Mutating a nanobody against a Lactococcus lactis Spx/MgsR family protein

The target is an Spx/MgsR family RNA polymerase-binding regulatory protein from Lactococcus lactis: MIKLYVYGSTATSRKARNWLIDHKITFKEKNVTASQLSREDFNHILSLTEAGIDDIISKRTLIYKELSPIWDELTLNEIFEYIIENPVLLKKPLIFDETKLQIGFNSDDIRMFLPKEFRIAEKNSFSDSDIY

The starting binder is a nanobody: QVQLVESGGGLVQPGGSLRLSCAASGIILYVLYRGWYRQAPGKQRELVARSLARLYSEYADSVKGRFTISRDNDKSTVYLQMNSLKPEDTAVYYCNIARADFDGITAYDSWGQGTQVTVSS

Co-folded model of the target and the binder:
Amino acid sequence: MIKLYVYGSTATSRKARNWLIDHKITFKEKNVTASQLSREDFNHILSLTEAGIDDIISKRTLIYKELSPIWDELTLNEIFEYIIENPVLLKKPLIFDETKLQIGFNSDDIRMFLPKEFRIAEKNSFSDSDIY
Amino acid sequence: QVQLVESGGGLVQPGGSLRLSCAASGIILYVLYRGWYRQAPGKQRELVARSLARLYSEYADSVKGRFTISRDNDKSTVYLQMNSLKPEDTAVYYCNIARADFDGITAYDSWGQGTQVTVSS
Repeated sequence: MIKLYVYGSTATSRKARNWLIDHKITFKEKNVTASQLSREDFNHILSLTEAGIDDIISKRTLIYKELSPIWDELTLNEIFEYIIENPVLLKKPLIFDETKLQIGFNSDDIRMFLPKEFRIAEKNSFSDSDIY
Repeated sequence: QVQLVESGGGLVQPGGSLRLSCAASGIILYVLYRGWYRQAPGKQRELVARSLARLYSEYADSVKGRFTISRDNDKSTVYLQMNSLKPEDTAVYYCNIARADFDGITAYDSWGQGTQVTVSS
């Protein structure tokens, strides 16, 4: 099951949602301001990151600026609790399933969520178009 | 608009205790800090205590060990327990809530009108 974690209604979150809908992809949307990030989903997202927690933390926020002097001393549990209190600490949107994670929205990268047969068929159609 | 209402101030003898309360009206989202400031006559407003979410609290050096900030788990009420009060603690005490906007970059402060604390024999 593909999950789309958003924070409010931003332009990038709307682009991600609309892309999934336009490609008829089944997903579950969670707005972090209305539904809190589960610990299960937090741990799963972390397992999909390349560099760990810092991949998903928005460092431009006031909450990060306040935490930065002690950031390396915080446990993952403490960081999770700060995220629950201050959801802006997460980069947004977060799009993930059992094996794949996209942080933010990129129209090429999000194609990783297409079923394999759709990716092959769409590529062949585009290639025929390009020849002319 | 968030409104903050302080209570619990008053006159107390040196060594005494007071508990200040700050109740917020309305729903407060994206809170960075909940805290207490004070201003004595002829002085600038100064931080007394604040908490960054529920995990981290800061105190002015002059009140460490004597004052404790806390809050209700389910309420928007913030408390300041003041023990071992001294004449130099005499001031108007202000409740503050600092919050961020949707992007997490711009801070907005809300202030109470203040409650007088007077420590004298």

The site combines helical target residues, including Leu62, Ile63, Glu66, Tyr82, Glu85 and Val88, with loop residues such as Tyr7, Ile70 and Asn86, so acidic groups lie among hydrophobic patches. Initially, the binder's CDR1 meets target Tyr7, Leu62, Ile63 and Glu66, its CDR2 lies against target Glu66, Leu67, Ile70 and Tyr82, and its CDR3 reaches the backbone of target Leu62. Numbering is sequential along each chain.

All structures and binding outcomes here are computed rather than measured. Each trial mutates the best design so far, the template, and is compared with it.

Trial 1, G104M in CDR3, is predicted to be damaging. Binder Gly104 makes a backbone-to-backbone hydrogen bond with target Leu62, and with methionine the nanobody cannot be placed reliably. Such a close approach of two main chains may leave little room for a side chain.

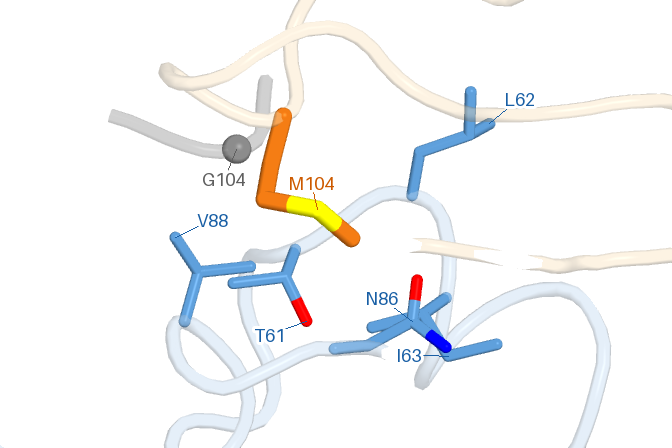
G104M, with the old residue in gray, the new side chain in orange and target Thr61, Leu62, Ile63, Asn86 and Val88 in blue. These views use one predicted model apiece and draw its polar contacts as dashes; the description keeps to bonds found in a majority of the models.

With G104L in trial 2, predicted binding is much weaker. The arrangement that bonds the glycine to target Leu62 gives way to an uncertain pose, so even a hydrophobic side chain seems not to profit from this hydrophobic neighborhood.

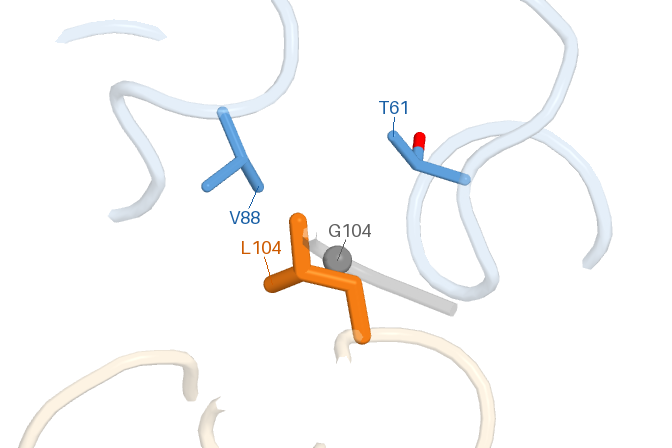
G104L with target Thr61 and Val88.

Trial 3 tries G104H, and predicted binding is weaker. Histidine offers hydrogen bonding of its own, yet no dependable complex emerges. The loop may need glycine's small size or unusual backbone freedom to reach target Leu62. The starting design remains the template.

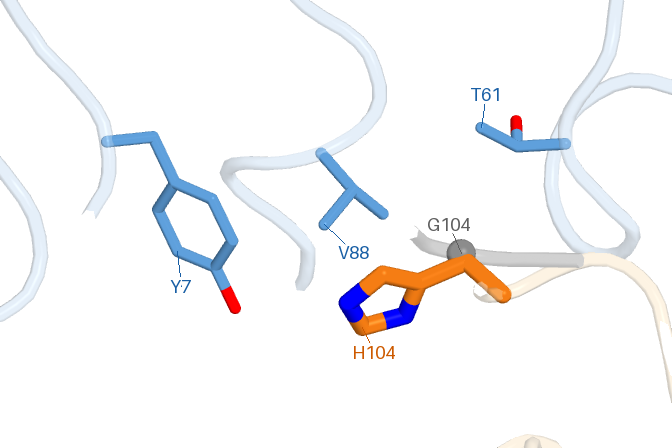
G104H with target Tyr7, Thr61 and Val88.

Trial 4, Y33W in CDR1, is predicted to be advantageous and is carried forward. Binder Tyr33 lies against target Glu66 and hydrogen bonds to it, and tryptophan does both too. The contacts alone do not explain the gain, though the broader indole may cover the glutamate better while still supplying a donor.

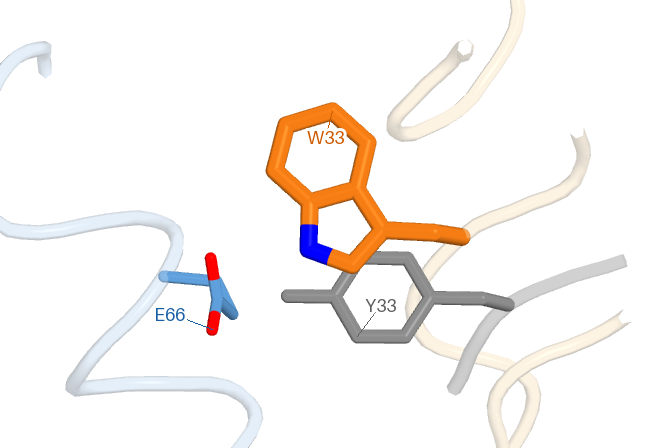
Y33W with target Glu66.

In trial 5, A53R in CDR2 makes predicted binding much weaker. Binder Ala53 rests against target Tyr82, whereas the arginine variant has no trustworthy pose. A spot that suits a methyl group probably cannot take a long, charged side chain, even with target glutamates nearby.

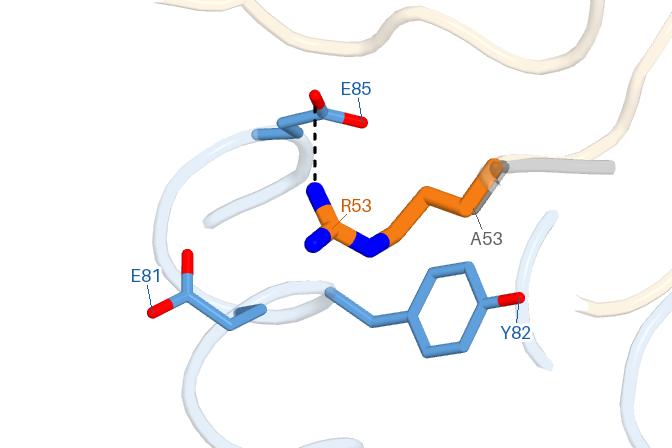
A53R with target Glu81, Tyr82 and Glu85.

Y56E, in trial 6, is predicted to be severely damaging. Binder Tyr56 in CDR2 leans on target Ile70, and after the mutation the docking becomes uncertain. A carboxylate is plausibly a poor substitute for an aromatic ring beside a hydrophobic residue, especially at an acidic site.

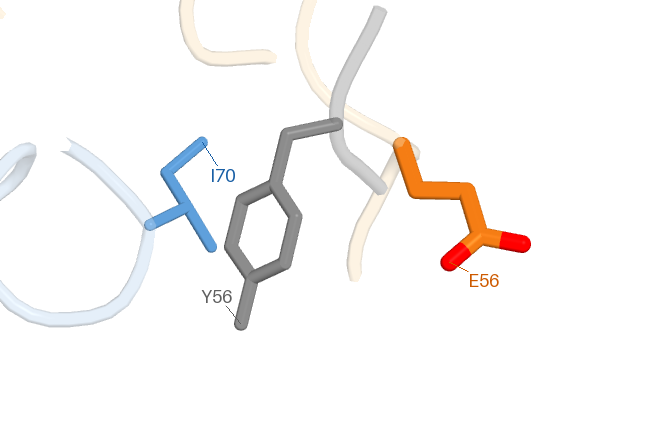
Y56E with target Ile70.

Trial 7, F102M in CDR3, is predicted to be tolerated. Binder Phe102 only grazes target Tyr7 and Val88. The methionine variant adds a backbone hydrogen bond to that tyrosine and brings binder Ile105 against target Arg60. These additions yield no clear benefit, and the template keeps phenylalanine.

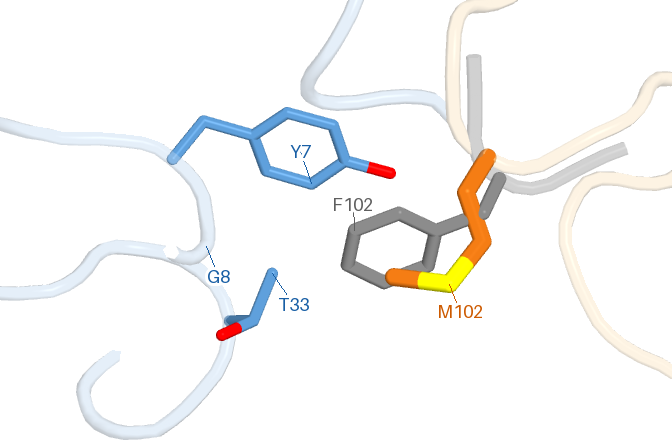
F102M with target Tyr7, Gly8 and Thr33.

Trial 8 introduces Y30N in CDR1, and predicted binding is stronger. In the template, binder Tyr30 contacts target Tyr7 and Pro87, hydrogen bonds to the former, and pairs its backbone with that of target Glu85. Asparagine keeps both bonds, settles against target Asn86 and Val88, and adds a hydrogen bond to the Val88 backbone. Its short amide seems to fit where the ring cannot.

Elsewhere, binder Leu29 gains contact with target Pro87, and binder Arg54 replaces binder Arg34 in a salt bridge to target Glu85. Binder Leu52 loses a backbone hydrogen bond to target Tyr82, and binder Leu55 leaves target Glu78. Y30N joins Y33W in the template.

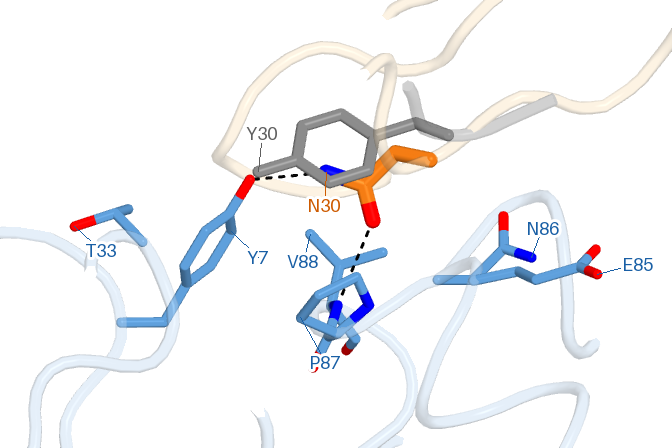
Y30N with target Tyr7, Glu85, Asn86, Pro87 and Val88.

With F102Y in trial 9, predicted binding is essentially unchanged. Tyrosine sits more fully against target Tyr7 than phenylalanine does, but the closer contact brings no evident advantage, and the mutation is not kept.

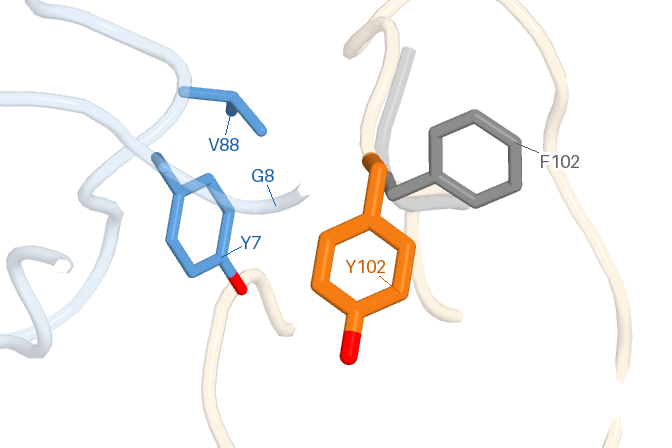
F102Y with target Tyr7, Gly8 and Val88.

Trial 10, G104R, is predicted to be highly damaging. The backbone bond to target Leu62 disappears, and arginine finds no lasting partner on the target. With hydrophobic, polar and charged replacements all faring badly, the likely problem is the loss of glycine itself.

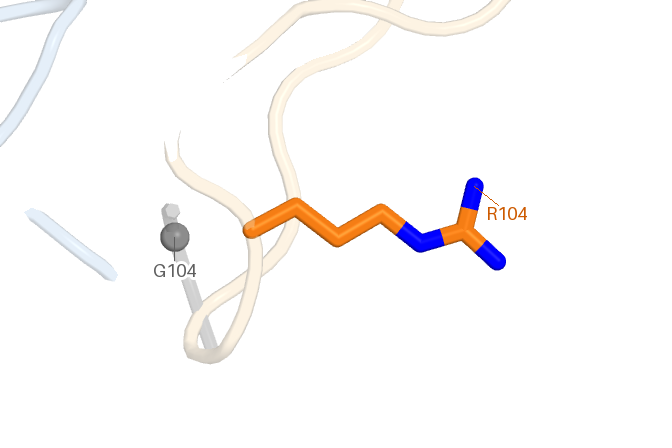
G104R, with the old binder laid onto the new pose and no target residue close enough to be drawn.

Trial 11 combines L55Q+T106I, which is predicted to be tolerated. Binder Leu55 touches target Ile70 and makes a backbone hydrogen bond to target Tyr82, while glutamine both lies against and bonds to that tyrosine. Binder position 106 only brushes target Leu62 with either side chain. Among other shifts, the salt bridge to target Glu85 passes from binder Arg54 back to Arg34. The changes may offset one another, and neither mutation is retained.

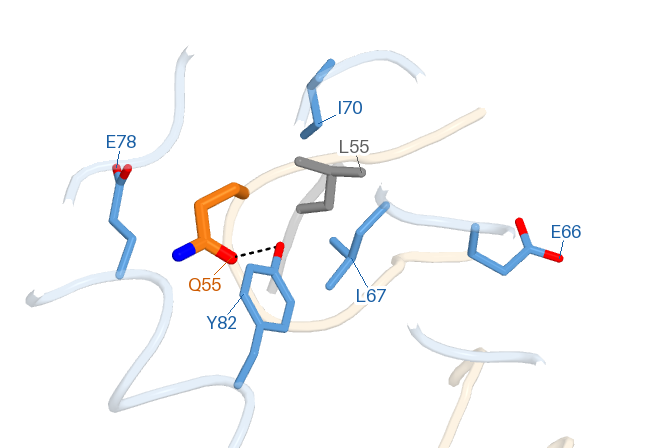
L55Q with target Glu66, Leu67, Ile70, Glu78 and Tyr82.

For N30L+R54Y in trial 12, predicted binding is much weaker, and no reliable pose remains. Leucine cannot reproduce the side-chain hydrogen bonding of binder Asn30, and tyrosine cannot replace the salt bridge from binder Arg54 to target Glu85. Either loss, or both, could be responsible.

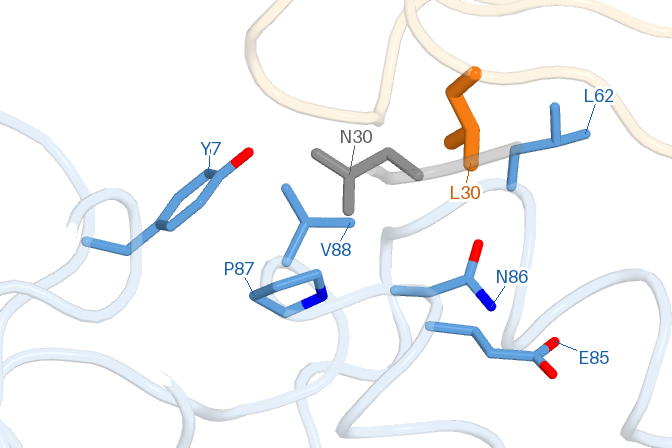
N30L with target Tyr7, Glu85, Asn86, Pro87 and Val88.

Trial 13, F102V+D103N, leaves predicted binding about the same. Valine makes contact with target Tyr7, while binder position 103 stays at the fringe of target Thr61 and Val88, charged or not. This stretch of CDR3 appears permissive, and the template stands.

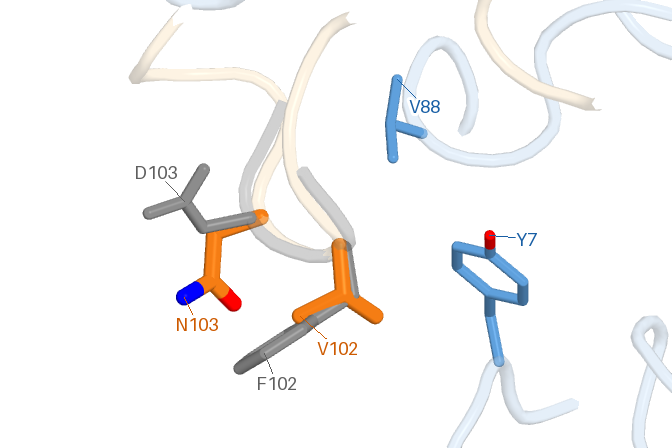
F102V+D103N with target Tyr7 and Val88.

In trial 14, L29S+G104E is predicted to be very damaging. The template has binder Leu29 against target Pro87 and binder Gly104 bonded to target Leu62, but the variant's placement is uncertain. Earlier trials make the glycine a strong suspect, although losing the leucine's hydrophobic contact may contribute.

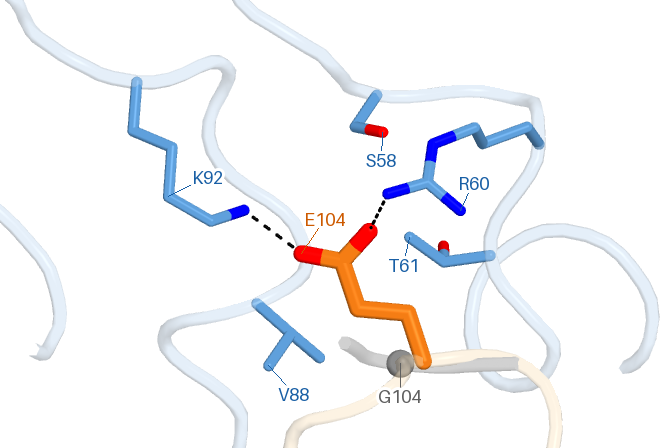
G104E with target Ser58, Arg60, Thr61, Val88 and Lys92.

Trial 15, L52H in CDR2, is predicted to be advantageous. Binder Leu52 simply lies against target Glu66, whereas histidine hydrogen bonds to it, probably a better match for a carboxylate at an interface. Binder Leu29 also gains contact with target Glu85. Binder Ala53 loses its packing against target Tyr82, and binder Arg71 its salt bridge to target Glu85, yet the variant becomes the template.

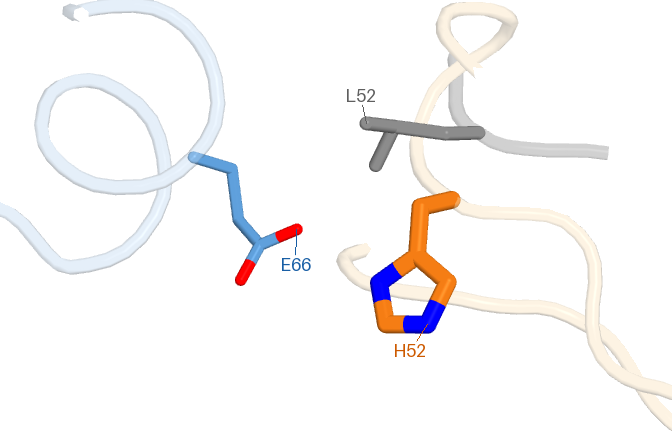
L52H with target Glu66.

With L55N+F102Y in trial 16, predicted binding is stronger, and both mutations are kept. Binder Leu55 contacts target Leu67 and Ile70, while asparagine only skims target Tyr82. Binder position 102 keeps target Tyr7 but loses target Thr33. Meanwhile, binder Arg54 moves its salt bridge from target Glu85 to Glu66 and lies along target Leu67, and binder Trp33 regains packing against that same Glu66.

Removing the leucine may make room for the arginine. F102Y alone is neutral in trial 9, but that is on an earlier template, so the gain belongs to the pair.

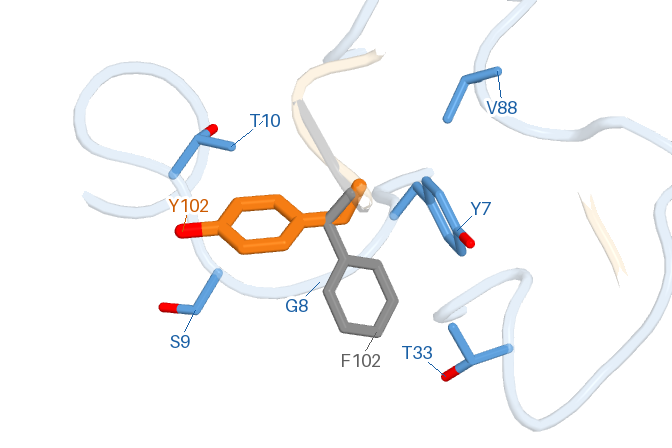
F102Y with target Tyr7, Gly8, Ser9, Thr10, Thr33 and Val88.

Trial 17, L32F in CDR1, is predicted to be severely damaging. Binder Leu32 nestles against target Leu62 and Ile63. Phenylalanine gives up the first and spreads to target Glu66, Leu67 and Tyr82, while binder Trp33 and Arg54 lose their packing against target Glu66 and Pro69, respectively. The ring reaches further but apparently displaces its neighbors.

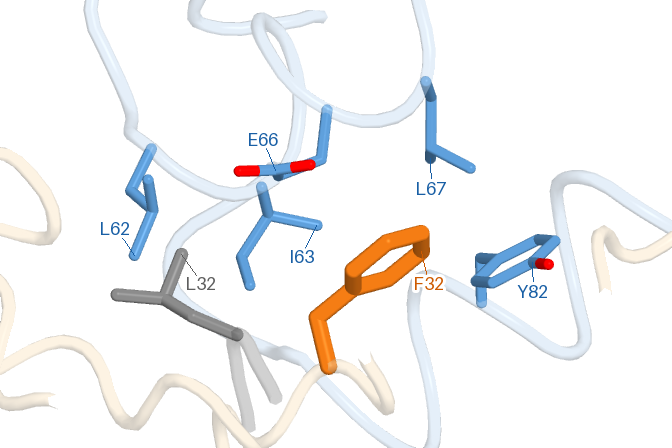
L32F with target Leu62, Ile63, Glu66, Leu67 and Tyr82.

Trial 18 makes L29F+L32S, and predicted binding is much weaker. Binder Leu29 lies against target Glu85 and Pro87, whereas phenylalanine hardly reaches target Tyr7 and Glu85. Serine keeps only glancing contact with target Leu62 and Ile63, and binder Arg54 loses its salt bridge to target Glu66 and its packing against target Leu67 and Pro69. Two hydrophobic contacts loosen together, so the blame cannot be apportioned.

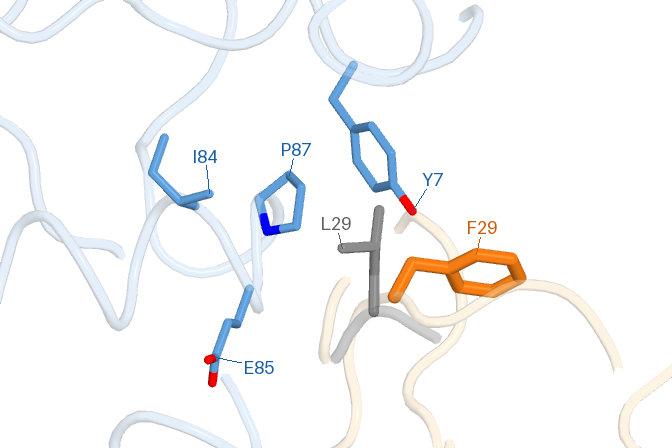
L29F with target Tyr7, Ile84, Glu85 and Pro87.

The best design comes from trial 16, carries Y30N+Y33W+L52H+L55N+F102Y, and has a confidently modelled interface with much stronger predicted binding than the start: QVQLVESGGGLVQPGGSLRLSCAASGIILNVLWRGWYRQAPGKQRELVARSHARNYSEYADSVKGRFTISRDNDKSTVYLQMNSLKPEDTAVYYCNIARADYDGITAYDSWGQGTQVTVSS

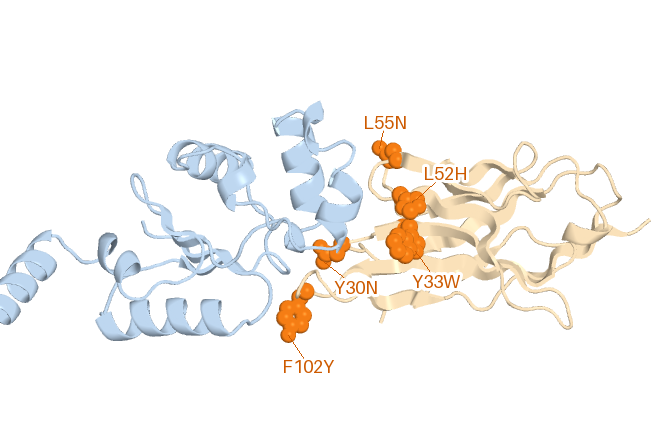
The whole final complex, with the target in pale blue, the binder in pale orange and the side chains that differ from the start as orange spheres.

The predictions favor a binder that answers this target's polar groups with hydrogen bonds and fits its hydrophobic patches without crowding. In CDR1, that means a short amide at position 30 for target Tyr7 and the Glu85 to Val88 stretch, leucine at 32 for target Leu62 and Ile63, and tryptophan at 33 against target Glu66. Binder Leu29 covers target Pro87, though it is never mutated alone. In CDR2, His52 and Arg54 converge on target Glu66, position 53 is best left small, and asparagine at 55 is favored in combination with binder Tyr102. In CDR3, glycine at 104 preserves the backbone bond to target Leu62, while position 102 accepts aromatic or aliphatic side chains beside target Tyr7.

On the binder, the predictions argue against replacing Gly104, enlarging Leu32 to an aromatic ring, putting a long charged residue at 53, or exchanging Tyr56 for an acid.